The target is small ribosomal subunit protein uS8 from Caldicellulosiruptor bescii.

Target sequence: MYVIDPIADMLTRIRNANNARHEIVDIPASKMKKAIAQILLEEGFIKDYEIIDDGKNGIIRIRLKYGPNKERAITGLKRISKPGRRVYAGKDELPRVLGGLGIAIISTSKGIMTDKKARKEGVGGEVLCYVW

Starting nanobody (VHH), numbered sequentially along the chain: QVQLVESGGGLVQAGGSLRLSCAASGFTISNLYTYWYRQAPGKEREWVAAIRSSVLITRYADSVKGRFTISRDNAKNTVYLQMNSLKPEDTAVYYCNVAEGRGFEIIKQYWGQGTQVTVSA

In silico complex, binder last:
Amino acid sequence: MYVIDPIADMLTRIRNANNARHEIVDIPASKMKKAIAQILLEEGFIKDYEIIDDGKNGIIRIRLKYGPNKERAITGLKRISKPGRRVYAGKDELPRVLGGLGIAIISTSKGIMTDKKARKEGVGGEVLCYVW
Amino acid sequence: QVQLVESGGGLVQAGGSLRLSCAASGFTISNLYTYWYRQAPGKEREWVAAIRSSVLITRYADSVKGRFTISRDNAKNTVYLQMNSLKPEDTAVYYCNVAEGRGFEIIKQYWGQGTQVTVSA
């Protein structure tokens, strides 16, 4: 099955599951999606994730994170750069989401990283998405 | 009528601890984003820590991770910064900042007047 924007597909799956307060969401795996999931974990947006071998490209199983009052850790996700309309930011123009409480995920020459890390590394790149 | 008032600053020896408080009046902080910033003499104001909802999402500058803890008490309408293992380079005026968000954007902010923290060697 061909997905025109695999990152947008990932974000939509997470958004739908998160809004429905599901405990998990499964996402067809890829190298880039695994990198995004790892950032979400490191930044405290998800509880954990694992890679499930399905005999094909694998599945990323994300365990979503909620507070005691069913408060969602992820309150929003937005696809920024899209096929056919790419969005780039230089090292001095990296976005800041909600004063640093959210993140921008940037694809750089040094790998996929947050706006904070990209700023520290002195690199810019393609602005993939915001998460807050 | 709308105010943020920081307190708890002072002079402390290196290795010591301080707890900063930021009391809000004239508005309720429970659904707002809260931050601590600091500004050392001759330097730009820098972000220190942030919290959204109680403890679900907290953020720290690399220079303070593991030493500082941000928290808040919605019933007291107050934000806190617990500062442990203080170093001379932590010397600065510390500012409380509270913001209202719409989606991924900040649409309104309030700033306190600041409280001085001085850490002696």
């Amino acid at each position: 099955m061909y997905v025109i924007d695999p990152i947008a597909d990932m974000l939509t799956r997470i958004r739908n599951a998160n809004n429905a307060r599901h405990e998990i969401v499964d996402i067809p795996a890829s190298k880039m999606k695994k990198a995004i999931a790892q950032i979400l974990l490191e930044e405290g947006f998800i509880k954990d994730y694992e890679i499930i071998d399905d005999g094909k490209n694998g599945i990323i199983r994300i365990r979503l994170k909620y507070g005691p009052n069913k408060e969602r850790a992820i309150t929003g996700l937005k696809r920024i750069s899209k096929p056919g309309r790419r969005v780039y930011a230089g090292k001095d123009e990296l976005p800041r989401v909600l004063g640093g409480l959210g993140i921008a995920i940037i694809s750089t020459s040094k790998g996929i990283m947050t706006d904070k890390k990209a700023r520290k590394e002195g690199v810019g790149g393609e602005v993939l998405c915001y998460v807050w | 009528q709308v105010q943020l008032v920081e307190s708890g600053g002072g002079l402390v020896q290196a290795g010591g601890s301080l707890r900063l408080s930021c009391a809000a009046s004239g508005f309720t902080i429970s659904n707002l984003y809260t931050y601590w910033y600091r500004q050392a003499p001759g330097k730009e104001r820098e972000w220190v820590a942030a919290i959204r909802s109680s403890v679900l999402i907290t953020r720290y500058a690399d220079s303070v991770k593991g030493r500082f803890t941000i928290s808040r008490d919605n019933a007291k309408n107050t934000v806190y910064l617990q500062m442990n293992s203080l170093k001379p380079e932590d010397t600065a005026v510390y500012y409380c900042n509270v913001a209202e968000g719409r989606g991924f954007e900040i649409i309104k902010q309030y700033w306190g007047q600041g409280t001085q923290v001085t850490v002696s060697a």

All structures and binding effects described here are computed predictions, and none has been measured in an experiment.

Will the target be bound less tightly after Q109R, a mutation in CDR3 of the starting nanobody? No, it is predicted to be bound more tightly. Q109 has no steady contact with the target, and R109 only grazes target G99, while binder R59 stops resting against target F45. These contacts do not explain the gain, though the added positive charge may play a part. The Q109R design becomes the template, meaning the best design so far, on which new mutations are made and against which they are judged.

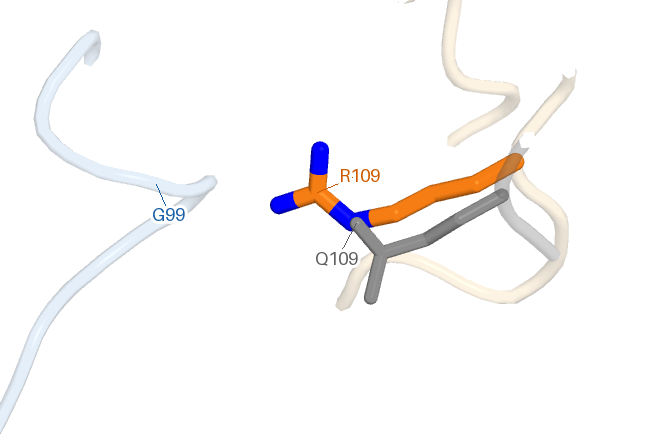
Q109R is shown near target G99, with the old side chain in gray, the new one in orange and the target in blue. Dashes in these pictures mark polar contacts in a single prediction; the text goes by what most predictions agree on, which may be fewer bonds.

By your best estimate, does Y35A in CDR1 strengthen, weaken or preserve binding? It weakens binding greatly, by the computed estimate. Binder Y35 hydrogen-bonds to the backbone of target L98 and lies against G99 and L101 in the same target loop. A35 keeps none of these contacts. Tyrosine offers both a broad ring to cover the loop and a hydroxyl to engage its backbone, and a methyl group presumably leaves a gap where both belong. The template keeps Y35.

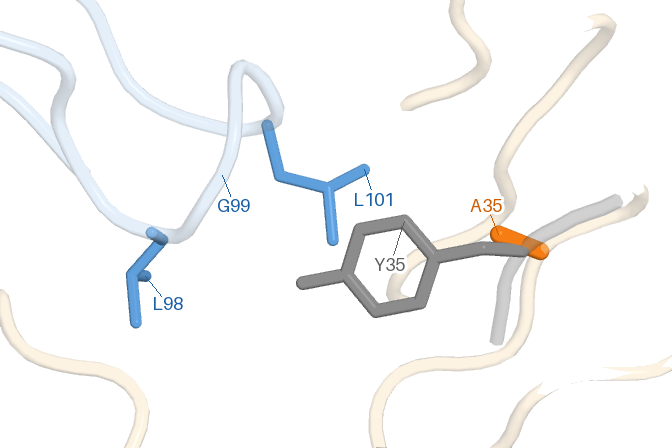
Y35A is shown with target L98, G99 and L101.

How should the design carrying R59G in CDR2 be ranked against the template? Below it, in predicted binding. Binder R59 forms a salt bridge with E43 on a target helix, packs against target E43 and L101, and hydrogen-bonds to the backbones of target E43, G100 and L101. G59 has no lasting contact, and new packing between binder S54 and target E71 evidently does not compensate. The long, charged arginine appears to tie the target's helix and loop to the binder at once, and it stays in the template.

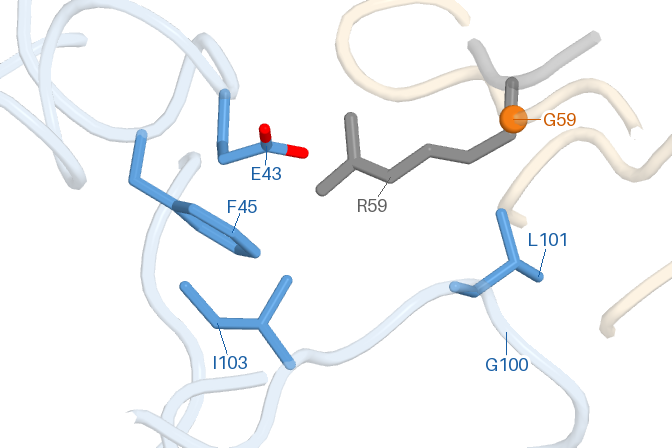
R59G is shown with target E43, F45, G100, L101 and I103.

What verdict would you give R52N+S54N, both in CDR2? Favourable; predicted binding goes up. Binder R52 hydrogen-bonds to target T75 and to the backbones of target R72 and A73, whereas N52 retains only the packing against target L101. Binder S54 hydrogen-bonds to target E71, while N54 lies against that residue and bonds to the backbone of target R72. Binder L56 also loses its contact with target K65.

The design thus gives up hydrogen bonds and still comes out ahead. Perhaps two compact amides fit here at less cost than a flexible arginine that must shed its water, but neither mutation can be credited alone. Both enter the template.

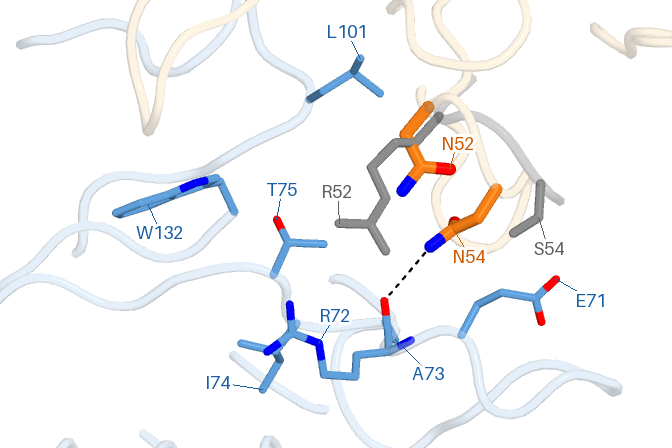
R52N+S54N is shown with target residues including E71, R72, A73, T75 and L101.

Is it correct to say that A50V+E105M, in CDR2 and CDR3 respectively, outperforms the template? No, it is predicted to underperform. V50 touches target L101 just as A50 does, and binder position 105 only brushes target L98 as either glutamate or methionine. The changes lie among their neighbours: binder Y35 loses its packing with target L101, and binder R59 its hydrogen bond to target G100, although binder I57 now meets target L101 and R59 meets target F45. The branched valine may crowd the residues around L101, but its effect cannot be separated from that of E105M. Neither is kept.

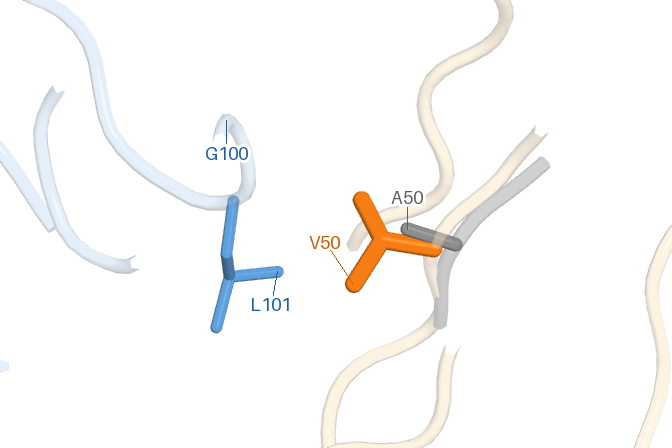
A50V is shown with target G100 and L101.

What happens to binding with E100V+F104Y, both in CDR3? It is predicted to stay about where it is. Binder position 100 makes no steady contact before or after. Y104, like F104, packs against K78, Y130 and W132 on the target's strands and shares a backbone-to-backbone hydrogen bond with target L98. Keeping the aromatic ring seems to keep the fit. The template is unchanged.

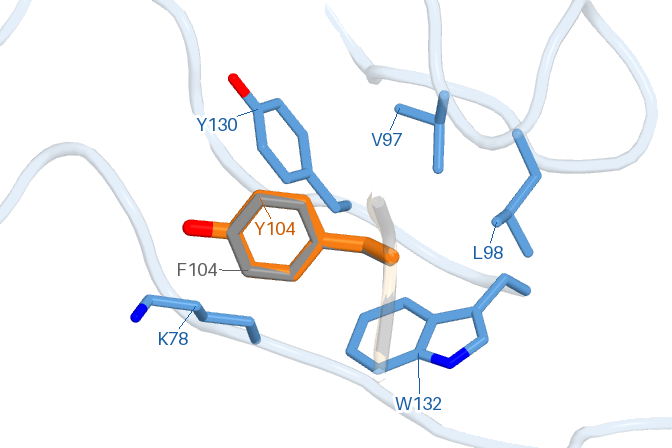
F104Y is shown with target K78, V97, L98, Y130 and W132.

Will the target be bound less tightly after F104Y alone? No, about equally tightly, according to the prediction. The ring again sits against target K78, Y130 and W132, and the backbone bond to target L98 persists. The added hydroxyl finds no hydrogen-bond partner on the target, which may be why it makes so little difference. This also suggests that E100V is close to neutral in the previous design. The template stays as it is.

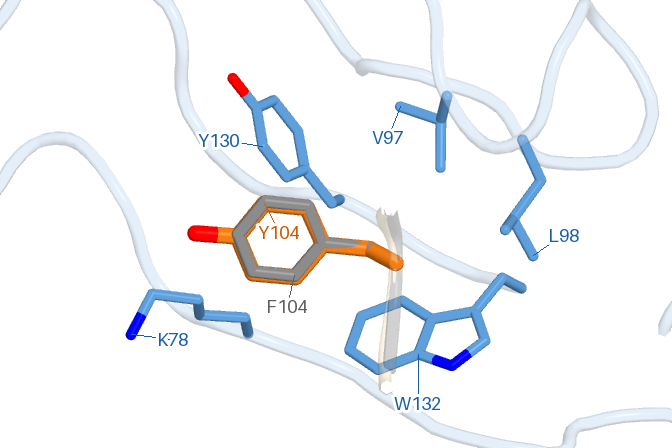
F104Y on its own is shown among target K78, V97, L98, Y130 and W132.

Would you estimate that G103K in CDR3 strengthens, weakens or preserves binding? It preserves it, by the computed estimate. Binder G103 hydrogen-bonds to target W132 through its backbone, an interaction that needs no particular side chain. K103 keeps the bond and also leans against W132. Any benefit from that packing may be offset by the cost of holding a flexible lysine still. The mutation is not adopted.

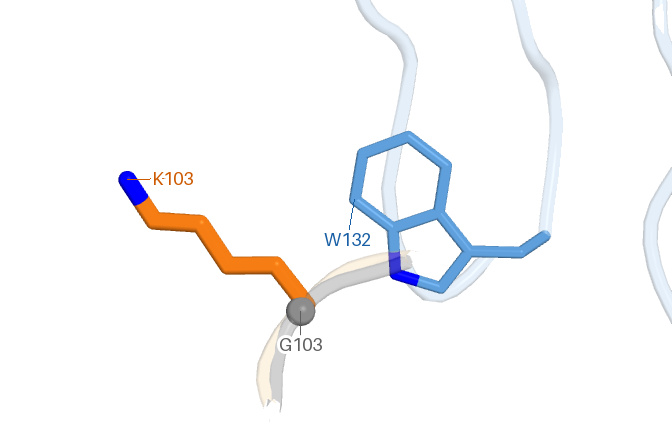
G103K is shown beside target W132.

How should T34A+V55G+F104Y, with a mutation in each CDR, be ranked against the template? Above it, in modelled binding. Neither binder position 34 nor 55 has a steady target contact before or after. Y104 retains the packing against target K78, Y130 and W132 but lacks the backbone bond to target L98. Binder L56 also parts from target Y66, and the backbone of binder Y60 loses its hydrogen bond to target K116.

The contacts do not account for the gain. Since F104Y alone is neutral, T34A, V55G or the combination probably matters, perhaps by letting the binding loops settle with less strain. All three mutations join the template.

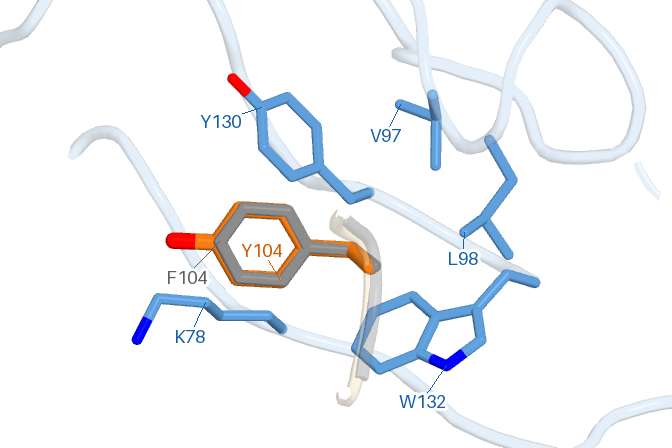
F104Y from this design is shown with target K78, V97, L98, Y130 and W132.

What verdict would you give R59H in CDR2? Unfavourable; predicted binding goes down. H59 still hydrogen-bonds to target E43 and to the backbones of target E43 and G100. It lacks arginine's salt bridge, its bond to the backbone of target L101, and its packing against E43 and L101. Elsewhere, binder I57 reaches target A73 and binder Y60 regains its bond to target K116. Histidine is shorter and mostly uncharged, so this result and R59G together suggest that the site needs reach and positive charge. R59 is retained.

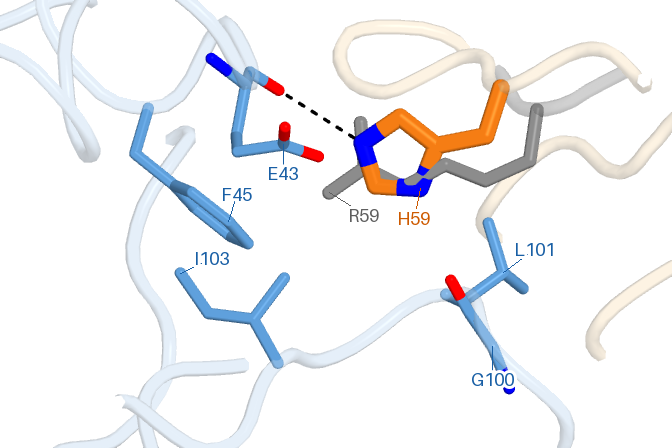
R59H is shown with target E43, F45, G100, L101 and I103.

Is it fair to say that Y33L+Y104E+I106S, spanning CDR1 and CDR3, outperforms the template? No, it is expected to bind less well. L33 still touches target L98 and L101, and S106 still touches L98. E104 stays against target Y130 and W132, exchanges packing with target K78 for a salt bridge, and recovers the backbone bond to L98. The bond from binder Y60 to target K116 returns too.

Despite these polar gains, two aromatic rings and an isoleucine give way to smaller or more polar groups, which probably cover the target's hydrophobic surface less well. The loss cannot be assigned to any one mutation, and all are dropped.

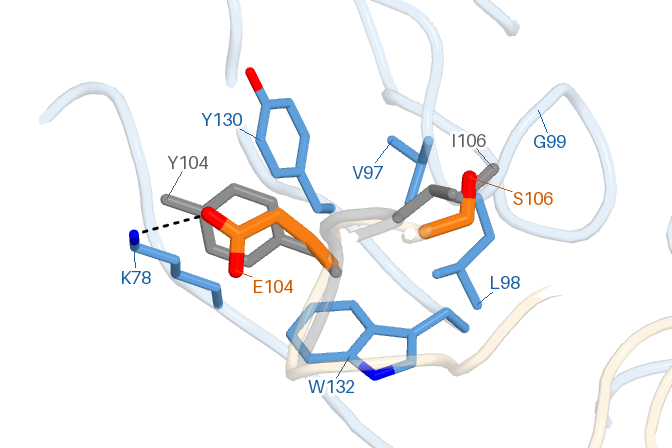
Y104E+I106S is shown with target K78, V97, L98, G99, Y130 and W132.

What happens to binding with L32K+K108N, in CDR1 and CDR3? It is computed to stay roughly level. Neither binder position holds a contact with the target, with either the old or the new side chain. One mutation adds a positive charge and the other removes one, so the target likely meets much the same surface and net charge. Neither is carried forward.

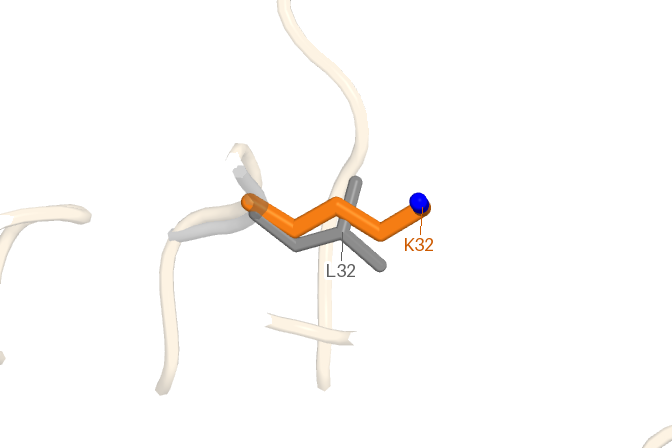
L32K is shown, with no target residue close enough to be drawn.

Will the target be bound less tightly after R109K in CDR3? No, the prediction is about equally tight binding. The glancing contact between R109 and target G99 disappears with lysine, at no evident cost. This supports the idea that arginine's advantage over glutamine comes from the positive charge it shares with lysine. The template keeps R109.

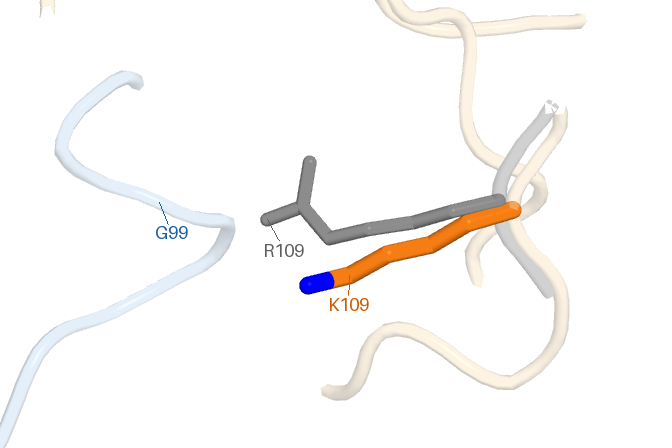
R109K is shown near target G99.

What is your best estimate for N52F in CDR2: stronger, weaker or preserved binding? Preserved, as modelled. N52 packs only against target L101, while F52 reaches target F45 and W132 as well. The backbone of binder L56 gains a hydrogen bond to target K65 and binder I57 meets target G44, but binder R59 loses its bond to the backbone of target G100. There seems to be room for a ring, with the extra packing perhaps cancelled by the shifts around it. N52 remains.

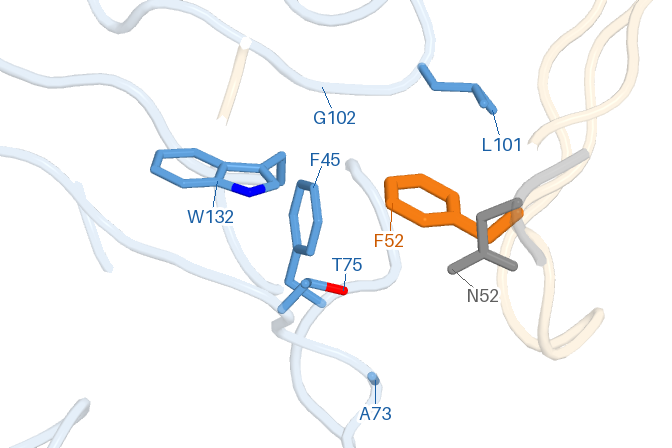
N52F is shown with target residues including F45, L101 and W132.

Where should T58I+K108H, in CDR2 and CDR3, rank against the template? About level with it, in predicted binding. Neither position engages the target before or after, and the only new contact is between binder I57 and target L101. Although binder residue 58 lies between two interface residues, its side chain presumably points away from the target. The template does not change.

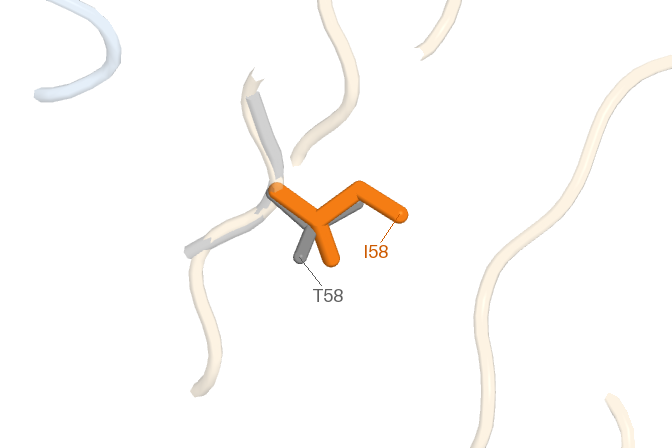
T58I is shown, with no target residue near enough to appear.

What verdict would you give Y35S+Y104D, in CDR1 and CDR3? Unfavourable; computed binding falls. S35 loses tyrosine's hydrogen bond to the backbone of target L98 and its packing against target G99 and L101. D104 still touches target Y130 and W132 and forms the backbone bond to L98, but no longer meets target K78. Binder N52 also loses contact with L101. Given Y35A, the missing tyrosine at 35 is a likely contributor, though this design does not isolate it. Both tyrosines stay.

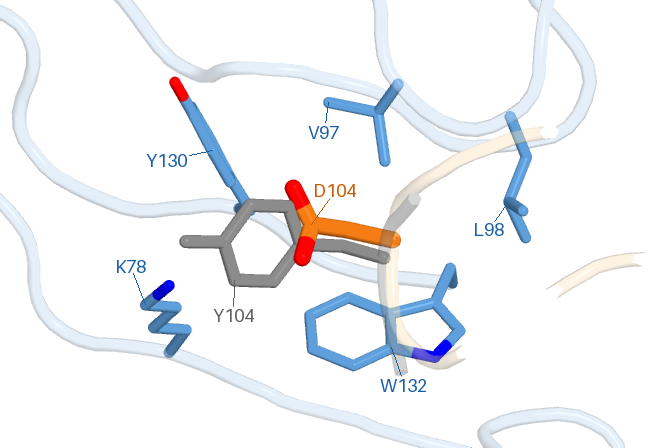
Y104D is shown with target K78, V97, L98, Y130 and W132.

Is it correct to say that I57Y in CDR2 outperforms the template? No, it is predicted to underperform by a wide margin. Binder I57 rests against target F45. Y57 keeps that contact and adds both packing against target L101 and a hydrogen bond to its backbone. Binder Y60 regains its bond to target K116, while binder N52 loses contact with L101. These contacts do not explain so large a drop, though the bulky ring may disturb the fit of CDR2 around L101. The template keeps I57.

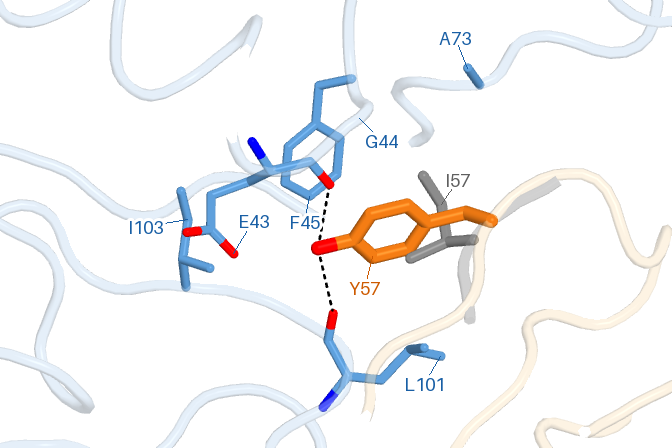
I57Y is shown with target E43, G44, F45, A73, L101 and I103.

The best design overall carries T34A+R52N+S54N+V55G+F104Y+Q109R. Its interface is modelled with confidence, and it is predicted to bind far better than the starting nanobody.

Final sequence: QVQLVESGGGLVQAGGSLRLSCAASGFTISNLYAYWYRQAPGKEREWVAAINSNGLITRYADSVKGRFTISRDNAKNTVYLQMNSLKPEDTAVYYCNVAEGRGYEIIKRYWGQGTQVTVSA

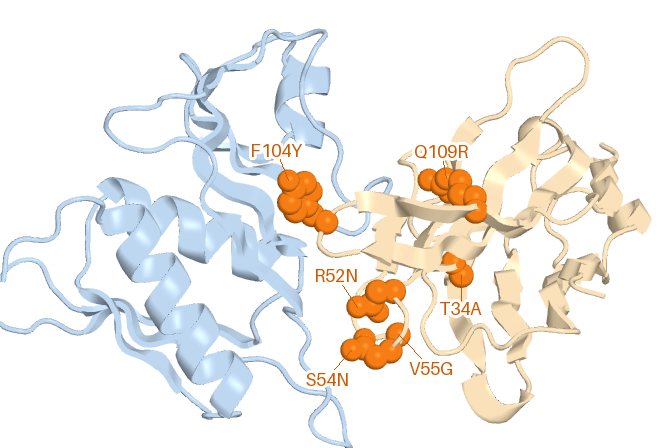
The final complex is shown with the target in pale blue, the binder in pale orange and the side chains that differ from the start as orange spheres.

Against this target, the predictions favour a binder that surrounds the loop from target L98 to L101. Binder Y35 is central, with a ring to cover the loop and a hydroxyl to bond to its backbone, and binder Y33, A50, N52 and I106 supply the surrounding packing. Binder position 59 is best served by arginine, which links that loop to target E43. An aromatic residue at binder position 104, either phenylalanine or tyrosine, suits the surface formed by target K78, Y130 and W132, and isoleucine at binder position 57 suits target F45.

The predictions also favour a positive residue at binder position 109, asparagines together at 52 and 54 (with phenylalanine tolerated at 52), and A34 and G55 in combination with Y104. They argue against small side chains at 35, shorter or uncharged ones at 59, and tyrosine at 57. With less certainty, because the mutations come in groups, they disfavour A50V+E105M and the exchange of large hydrophobic residues at 33, 104 and 106 for smaller or more polar ones. Extra contacts alone are a poor reason to enlarge a side chain, since those gained at binder positions 52, 57 and 103 bring no predicted improvement.